Editing an antibody Fv against TusB

The target was sulfurtransferase complex subunit TusB from Ferrimonas: MSSLASLPTLHTLSQICANPDALMQQLRYRNNGDPVLLLQDAVLMAQQPRFSDSLNQLQLYILNDDLVARGVTIAPNVNATIIDYSQFVQLTLNTQQQVAW

The starting Fv, numbered sequentially along each chain, was: VH: QVQLQQSGDDLVKPGASVKLSCKASGYTSKINLIDWIKQRPGQGLEWIGRILVGEGEAYYNEIFKGKATLTVDISSSTAYIQLSSLSSEDSAVYFCARLDIDYKAFDYWGQGTSVTVSS VL: DIQMTQSPASLSASVGETVTITCRTSGDVGINFAWYQQKQGKSPQLLVYNADNLADGVPSRFSGSGSVTQYTLKISSLQPEDFGNYYCQHLYIGPITFGGGTKVEIK

Structure prediction before any mutation:
């Protein structure tokens, strides 16, 4: 008998959203327990205080390479796990699928 | 375009060690993950481990810990596997393969290196 | 660790027949499932990834299906170049595991 709970999906964002409501609309199909990873230009949202409350609703990961490449310092109240490439690989292997928004 | 060129076959004595290489060439921006797979004669495929070429971090199948050591030379895009304390059970073809993280599958394979452990 | 059972271990078929190879897993691996073809003396070649996606250049007579714990590779209208060994593979939590293989032989 299969479980009623679905396996976790990794949601990735590579572009900045217009505002926090757009961010949450983009992630509307996210299930509880699904990780969210910011890549490329999406990491810029983490430095903007207007996104902090929305980002803190997520199990949030941010690729360090993309922060460094853009000179980004995340805002003080953002709760995120900063990961390197090795940890990105492990995150991918620990989720059943990846969806890019 | 992308090629994984493996080192030549080896005949070795029991108890010795051997180091095999896998050089990536062609479109190198896509070669970040190299896995090693063992195939004994007439048998199936057995995953040994993975190395992140840019970082040098390796992950192992538990049954190969202590047997296999994965390393990389980043400047030459060459991955290595060292097999220690060789026995007849280590006689096999060893493949390197690129793990495509988007497909979660091995899209490019080396030609294989045969290791024969003789008494 | 997830255990895999691939069946059958071998089969004989004629050109033009449809054959089916099955892998069962001891736990849910979702869509993280691939199929490979290996001809004698050659490296494996990717056929299917993510359970049902054909790799580039793979003929449409190959199809993958399945989810959770049961996965199937189907070869419709078998051709002479399709004879060889087939392996399934999962990639989800824990070590990568390959199926034991299926030898497809000409009848």
């Amino acid at each position: 008998m299969s479980s009623l709970a679905s396996l976790p999906t990794l949601h990735t964002l590579s572009q900045i959203c217009a505002n926090p409501d757009a961010l949450m609309q983009q992630l509307r199909y996210r299930n509880n327990g699904d990780p969210v990873l910011l890549l490329q230009d999406a990491v810029l949202m983490a430095q903007q205080p207007r996104f902090s409350d929305s980002l803190n609703q997520l199990q949030l990961y941010i690729l360090n390479d993309d922060l460094v490449a853009r000179g980004v310092t995340i805002a003080p109240n953002v709760n995120a796990t900063i990961i390197d490439y090795s940890q990105f690989v492990q995150l991918t292997l620990n989720t059943q699928q990846q969806v890019a928004w | 375009q992308v090629q994984l060129q493996q080192s030549g076959d080896d005949l070795v004595k029991p108890g010795a060690s051997v180091k095999l290489s896998c050089k990536a060439s062609g479109y190198t921006s896509k070669i970040n993950l190299i896995d090693w797979i063992k195939q004994r004669p007439g048998q199936g495929l057995e995953w040994i481990g993975r190395i992140l070429v840019g970082e040098g971090e390796a992950y192992y199948n538990e049954i190969f810990k202590g047997k296999a050591t994965l390393t990389v030379d980043i400047s030459s895009s060459t991955a290595y596997i060292q097999l220690s304390s060789l026995s007849s059970e280590d006689s096999a073809v060893y493949f390197c393969a690129r793990l495509d993280i988007d497909y979660k599958a091995f899209d490019y394979w080396g030609q294989g290196t045969s290791v024969t452990v003789s008494s | 660790d997830i255990q895999m059972t691939q069946s059958p271990a071998s089969l004989s078929a004629s050109v033009g027949e449809t054959v089916t190879i099955t892998c069962r897993t001891s736990g849910d691996v979702g869509i993280n499932f691939a199929w490979y073809q290996q001809k004698q003396g050659k490296s494996p070649q990717l056929l299917v990834y993510n359970a049902d996606n054909l790799a580039d250049g793979v003929p449409s007579r190959f199809s993958g299906s399945g989810s959770v714990t049961q996965y199937t590779l189907k070869i419709s209208s078998l051709q002479p170049e399709d004879f060889g060994n087939y392996y399934c593979q999962h990639l989800y939590i824990g070590p990568i595991t390959f199926g034991g293989g299926t030898k497809v032989e000409i009848k």

All structures and binding outcomes here were predicted by computer, and none was measured.

1. The short version for alanine in place of heavy-chain Leu52 with leucine in place of light-chain Ile93: likely worse binding than the reference, meaning the best design so far. Leu52, in CDR-H2, had rested against the target's helical Tyr85 and Ser86, whereas Ile93 only brushed the target. Alanine's short side chain may have left a gap, but the mutant could not be placed reliably, and neither edit was tested alone.

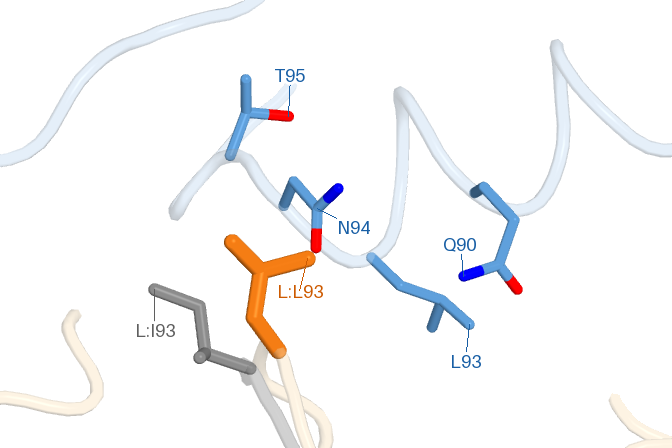
Leucine in place of light-chain Ile93, overlaid on the reference near target Leu93 and Asn94, with the old side chain gray, the new one orange and target residues blue. The close-ups each come from a single predicted structure, whose polar contacts are dashed; the text goes by what most predictions agree on, which may be fewer bonds.

2. For tyrosine in place of heavy-chain Leu52, asparagine in place of heavy-chain Glu57 and aspartate in place of light-chain Asn32, the predicted outcome against the reference was a loss. Glu57 had hydrogen-bonded to target Ser86, and Asn32 to the backbone of target Gln96. Aspartate lacks asparagine's side-chain hydrogen-bond donor, which may have mattered, though the new contacts were uncertain.

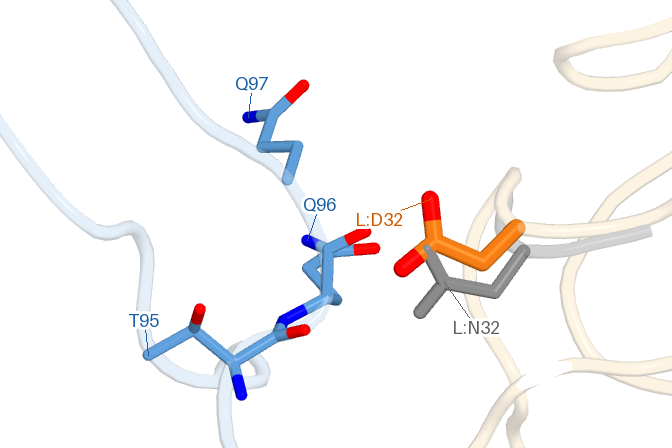
Aspartate in place of light-chain Asn32, overlaid near target Thr95, Gln96 and Gln97.

3. When lysine in place of heavy-chain Glu57, isoleucine in place of light-chain Val29 and leucine in place of light-chain Phe33 were introduced, predicted binding weakened. Val29 had grazed target Leu7, and Phe33 had no stable contact. Lysine cannot accept a hydrogen bond from target Ser86 as glutamate can, a plausible cost that no dependable pose confirmed.

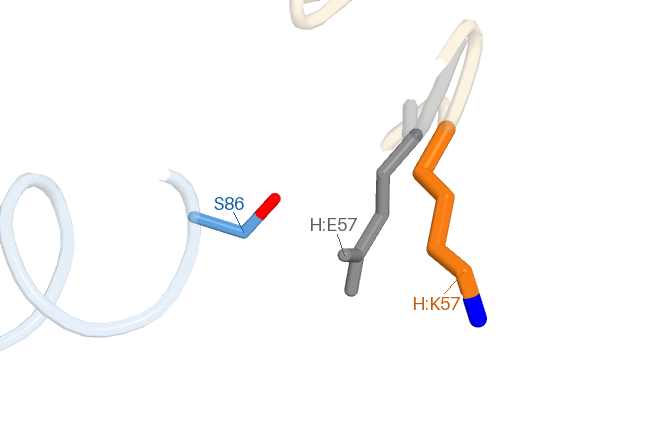
Lysine in place of heavy-chain Glu57, overlaid near target Ser86.

4. With serine in place of heavy-chain Asp102, the binder was predicted to hold on about as tightly as the reference, which was retained. This CDR-H3 aspartate had made no lasting target contact, so removing its charge probably cost little. The serine's placement remained uncertain.

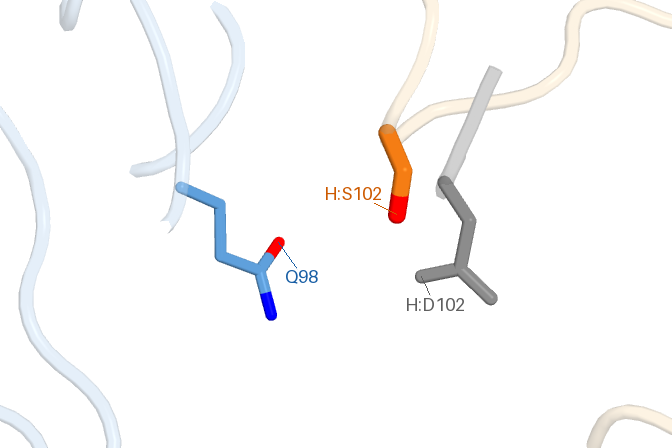
Serine in place of heavy-chain Asp102, with target Gln98.

5. The mutant with aspartate in place of light-chain Asn32 and serine in place of light-chain Tyr92 showed reduced predicted binding. Tyr92, in CDR-L3, had lain against target Leu7, Asn94, Thr95 and Gln96, a surface that serine is too small to cover. That loss or the altered bonding at position 32 could have been responsible; no clear pose emerged.

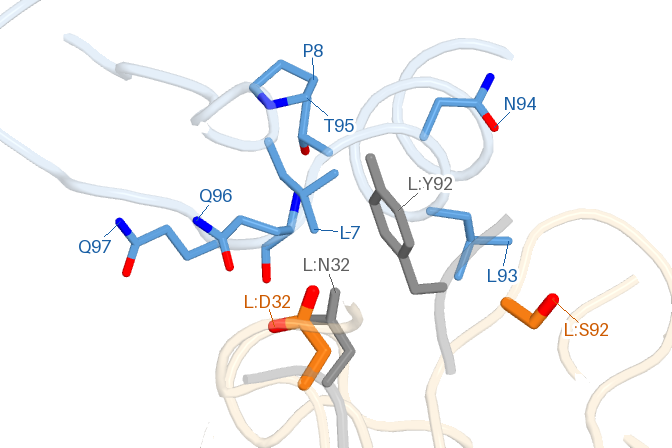
Serine in place of light-chain Tyr92 and aspartate in place of light-chain Asn32, overlaid near target Leu7 and Asn94 through Gln96.

6. Grafting threonine in place of heavy-chain Ile31 onto the reference loosened its predicted grip. The edit made this CDR-H1 side chain smaller and more polar. Isoleucine had no consistent target contact and the mutant's pose was unresolved, so contacts did not explain the result.

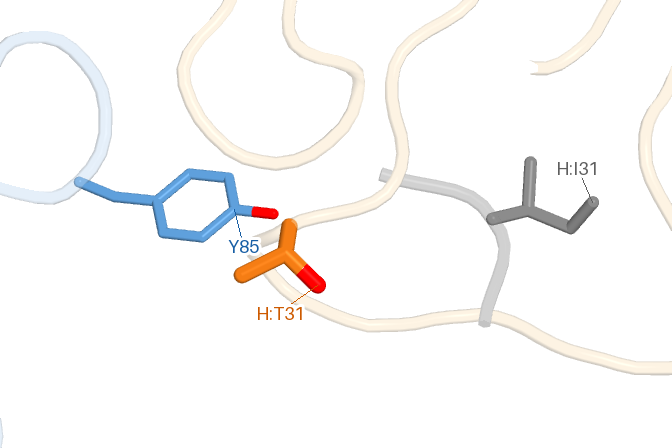
Threonine in place of heavy-chain Ile31, overlaid near target Tyr85.

7. The short version for leucine in place of heavy-chain Ile101: likely better binding, making this mutant the reference. Isoleucine had touched target Val89 and Thr92, and leucine also reached Leu93. Branching farther from the backbone apparently suited this largely hydrophobic helix face. Elsewhere, heavy-chain Ile31 met target Tyr85, heavy-chain Asp102 hydrogen-bonded to target Gln98, and light-chain Tyr92 traded target Asn94 for Leu4. Light-chain Asp28 lost target Leu7, and light-chain Asn32 lost its hydrogen bond.

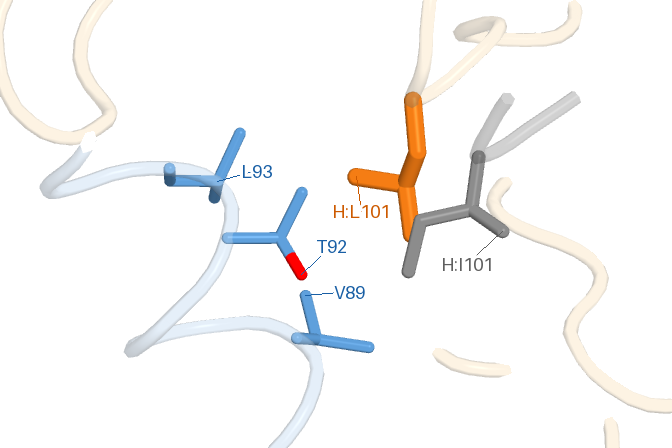
Leucine in place of heavy-chain Ile101, with target Val89, Thr92 and Leu93.

8. For serine in place of heavy-chain Leu99, tyrosine in place of heavy-chain Asp102 and threonine in place of light-chain Ile31, the computed outcome was a large loss. The original residues had respectively skimmed target Leu93, bonded to Gln98 and leaned on Gln96. Losing hydrophobic surface or crowding Gln98 might have hurt, but the mutant had no trustworthy pose.

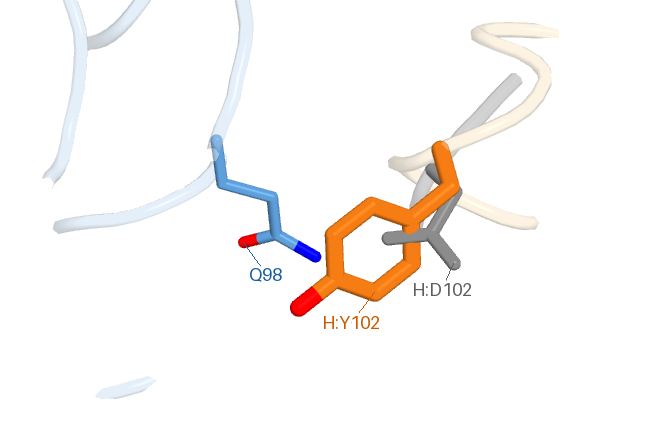
Tyrosine in place of heavy-chain Asp102, overlaid near target Gln98.

9. When aspartate in place of light-chain Gly30 was introduced, predicted binding weakened sharply. This CDR-L1 glycine had no persistent target contact, and the mutant could not be positioned with confidence. Aspartate adds charge and restricts the backbone, which may have been unfavorable in this particular background, but contacts offered no explanation.

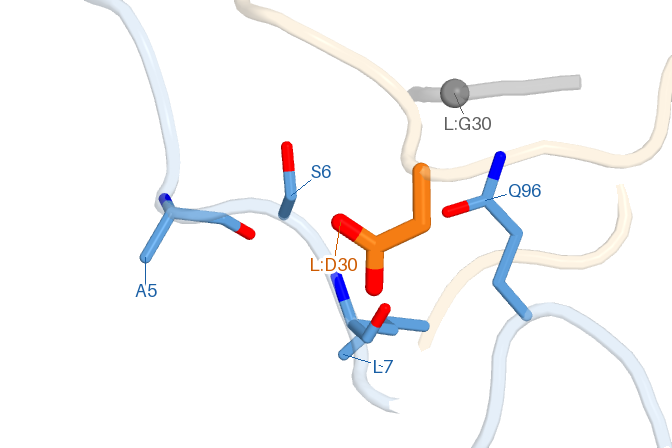
Aspartate in place of light-chain Gly30, overlaid near target Ala5, Ser6, Leu7 and Gln96.

10. With asparagine in place of heavy-chain Glu57, now on its own, the binder was expected to hold on more loosely than the reference. Asparagine is shorter and neutral, so it may have been a poorer partner for target Ser86, to which glutamate had hydrogen-bonded. Its own contacts could not be established.

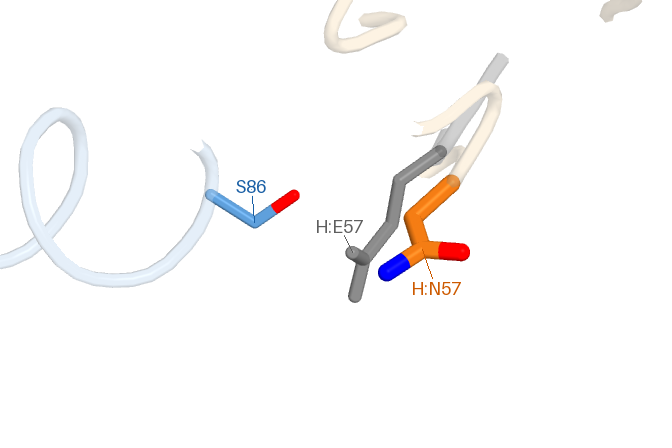
Asparagine in place of heavy-chain Glu57, overlaid near target Ser86.

11. The mutant with valine in place of heavy-chain Arg50 and serine in place of light-chain Leu91 showed greatly reduced predicted binding. Both original residues had met target Leu93, Arg50 lightly and Leu91 more fully. Shortening both probably left that hydrophobic side chain poorly covered, although the model settled on no pose.

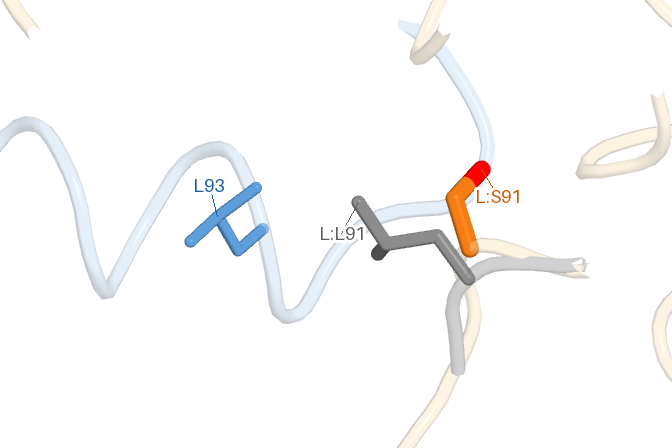
Serine in place of light-chain Leu91, overlaid near target Leu93.

12. Grafting glutamine in place of heavy-chain Tyr59, serine in place of heavy-chain Asp102 and aspartate in place of light-chain Gly30 onto the reference greatly improved its predicted grip, and all three were carried forward. Position 59 gave up slight contacts with target Ser86 and Gln90, Ser102 merely brushed target Gln98, and Asp30 grazed target Gln96. Light-chain Ile31 left Gln96, while light-chain Val29 settled against target Leu4, Ala5 and Ser6.

A repositioned CDR-L1 may therefore have supplied the gain. No single edit could be credited: alone, Ser102 had been neutral in an earlier background and Asp30 strongly unfavorable, so their effects appeared to depend on context.

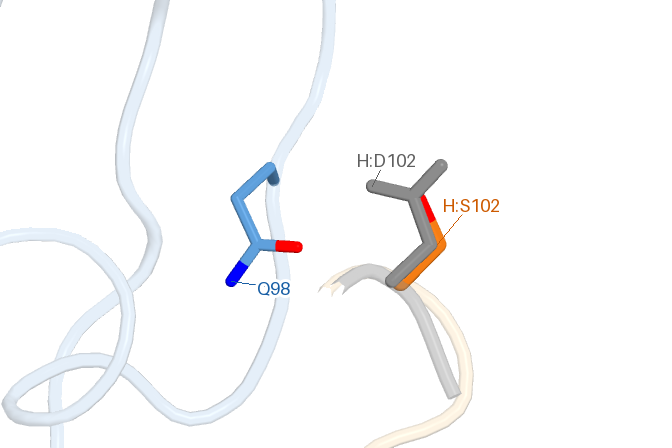
Serine in place of heavy-chain Asp102, with target Gln98.

13. The short version for lysine in place of light-chain Ile93 with leucine in place of light-chain Pro95: likely better binding, and this mutant became the reference. Ile93 had only skimmed target Leu7, Gln90, Leu93 and Asn94. Lysine packed against Leu7, plausibly through its long hydrocarbon stem. Position 95 had no steady contact before or after, though removing proline could have relaxed CDR-L3. Heavy-chain Leu101 also gained a hydrogen bond from its backbone to target Gln98.

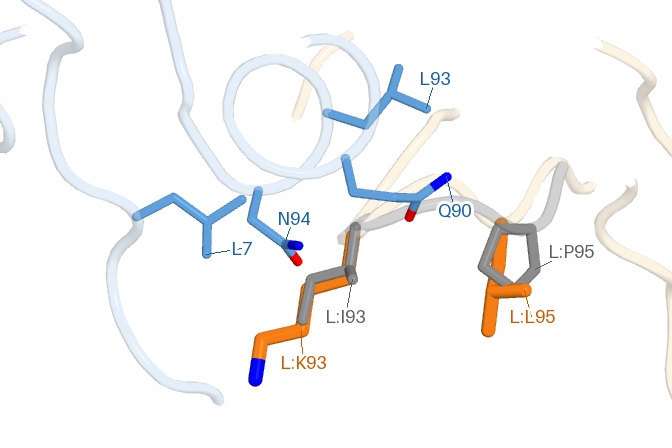
Lysine in place of light-chain Ile93 and leucine in place of light-chain Pro95, with target Leu7, Gln90, Leu93 and Asn94.

14. For phenylalanine in place of heavy-chain Glu55, the predicted outcome was a loss. Both side chains lay against target Tyr85, but in the mutant heavy-chain Leu52 lost that contact, suggesting that the ring displaced a useful neighbor. Heavy-chain Glu57 regained its hydrogen bond to target Ser86, while heavy-chain Leu101 lost its bond to target Gln98 and light-chain Asp28 its packing on target Ser3.

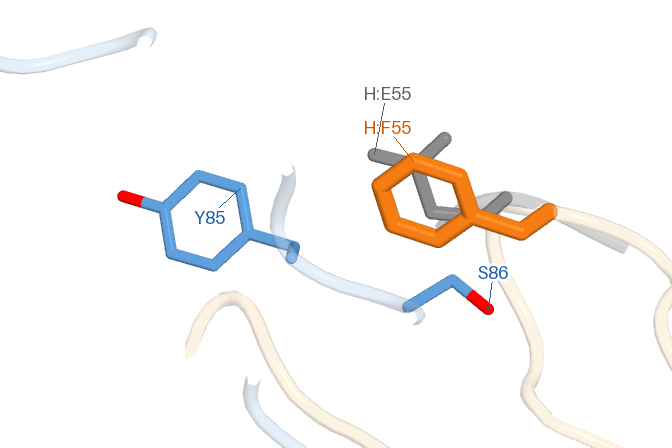
Phenylalanine in place of heavy-chain Glu55, with target Tyr85 and Ser86.

15. When phenylalanine in place of heavy-chain Leu52 and glutamate in place of light-chain Leu91 were introduced, predicted binding fell steeply. Leu52 had fitted against target Tyr85, Ser86 and Val89, and Leu91 against target Leu93. A ring might have crowded the first site, and a charge would be costly to bury at the second. Without a credible pose, both explanations remained tentative.

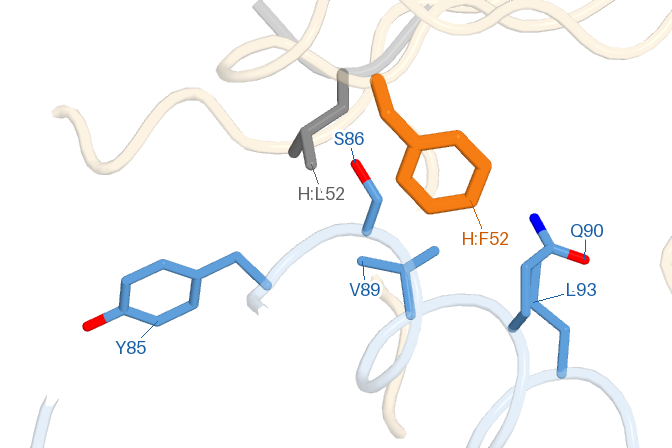
Phenylalanine in place of heavy-chain Leu52, overlaid near target Tyr85, Ser86 and Val89.

16. With tyrosine in place of heavy-chain Leu33 and threonine in place of heavy-chain Ser102, the binder was predicted to hold on far more loosely than the reference. Leu33 had sat against target Val89, and Ser102 had by then formed a hydrogen bond to target Gln98. Both edits added bulk, perhaps more than these sites allowed, but the resulting contacts were undetermined.

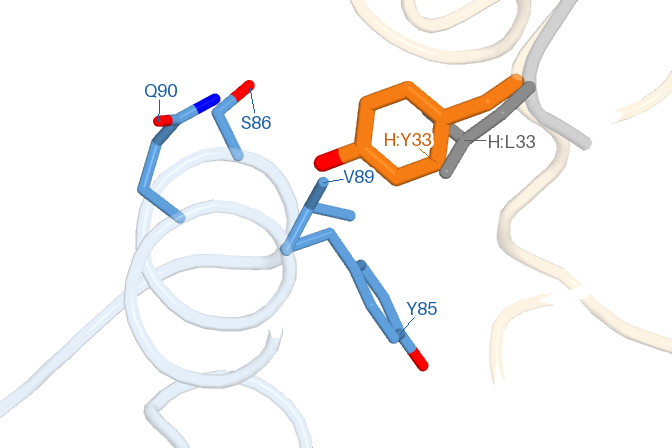
Tyrosine in place of heavy-chain Leu33, overlaid near target Tyr85, Ser86, Val89 and Gln90.

17. The mutant with aspartate in place of heavy-chain Glu57, heavy-chain Ser102 and light-chain Gly94 showed much reduced predicted binding. Asp57 added a hydrogen bond to target Ser86, Asp102 kept the one to Gln98, and Asp94 pressed against Gln90 and Leu93, the latter only grazed by glycine. Light-chain Lys93 gained target Asn94, but light-chain Ile2 and Asp28 lost contacts with target Ser3 and Leu4. A charge beside hydrophobic Leu93 and a looser hold on the target's N-terminus may have outweighed the additions.

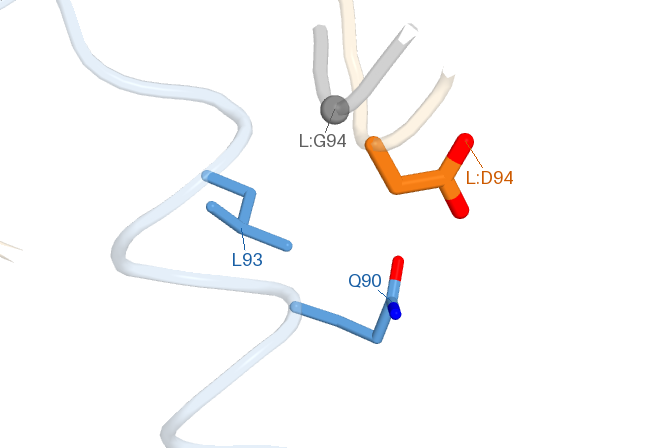
Aspartate in place of light-chain Gly94, with target Gln90 and Leu93.

The best design overall was mutant 13, carrying heavy-chain Gln59, Leu101 and Ser102 and light-chain Asp30, Lys93 and Leu95. It was predicted to bind far better than the start, with moderate confidence in its interface: VH: QVQLQQSGDDLVKPGASVKLSCKASGYTSKINLIDWIKQRPGQGLEWIGRILVGEGEAQYNEIFKGKATLTVDISSSTAYIQLSSLSSEDSAVYFCARLDLSYKAFDYWGQGTSVTVSS VL: DIQMTQSPASLSASVGETVTITCRTSGDVDINFAWYQQKQGKSPQLLVYNADNLADGVPSRFSGSGSVTQYTLKISSLQPEDFGNYYCQHLYKGLITFGGGTKVEIK

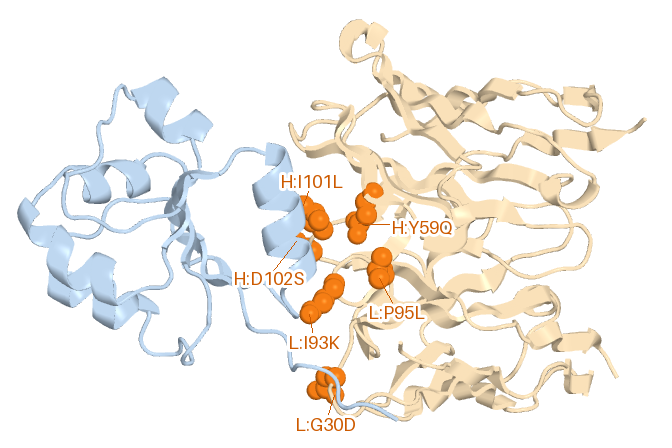
The final complex, with the target pale blue, the binder pale orange and side chains that differ from the start as orange spheres.

The predictions favored aliphatic side chains against the target's helical Tyr85, Phe88, Val89, Thr92 and Leu93, supplied by heavy-chain Ile31, Leu33, Leu52 and Leu101 and light-chain Leu91. Around these, they favored heavy-chain glutamates at 55 and 57 beside target Tyr85 and Ser86. Hydrogen bonds ran from heavy-chain Ser102 to target Gln98, from heavy-chain Lys104 to the backbone of target Thr92 and Thr95, and from light-chain Asn32 to that of target Gln96. The target's N-terminal loop, Ser3 through Leu7, was held by light-chain polar Asp28, hydrophobic Ile2 and Val29, aromatic Tyr92 and long Lys93.

The predictions argued against new aromatic rings at heavy-chain 33, 52 and 55, shrinking the hydrophobic contacts, and putting acidic residues beside target Leu93. Much of that evidence came from combined edits, and a substitution that fared badly alone could still belong to a favorable combination.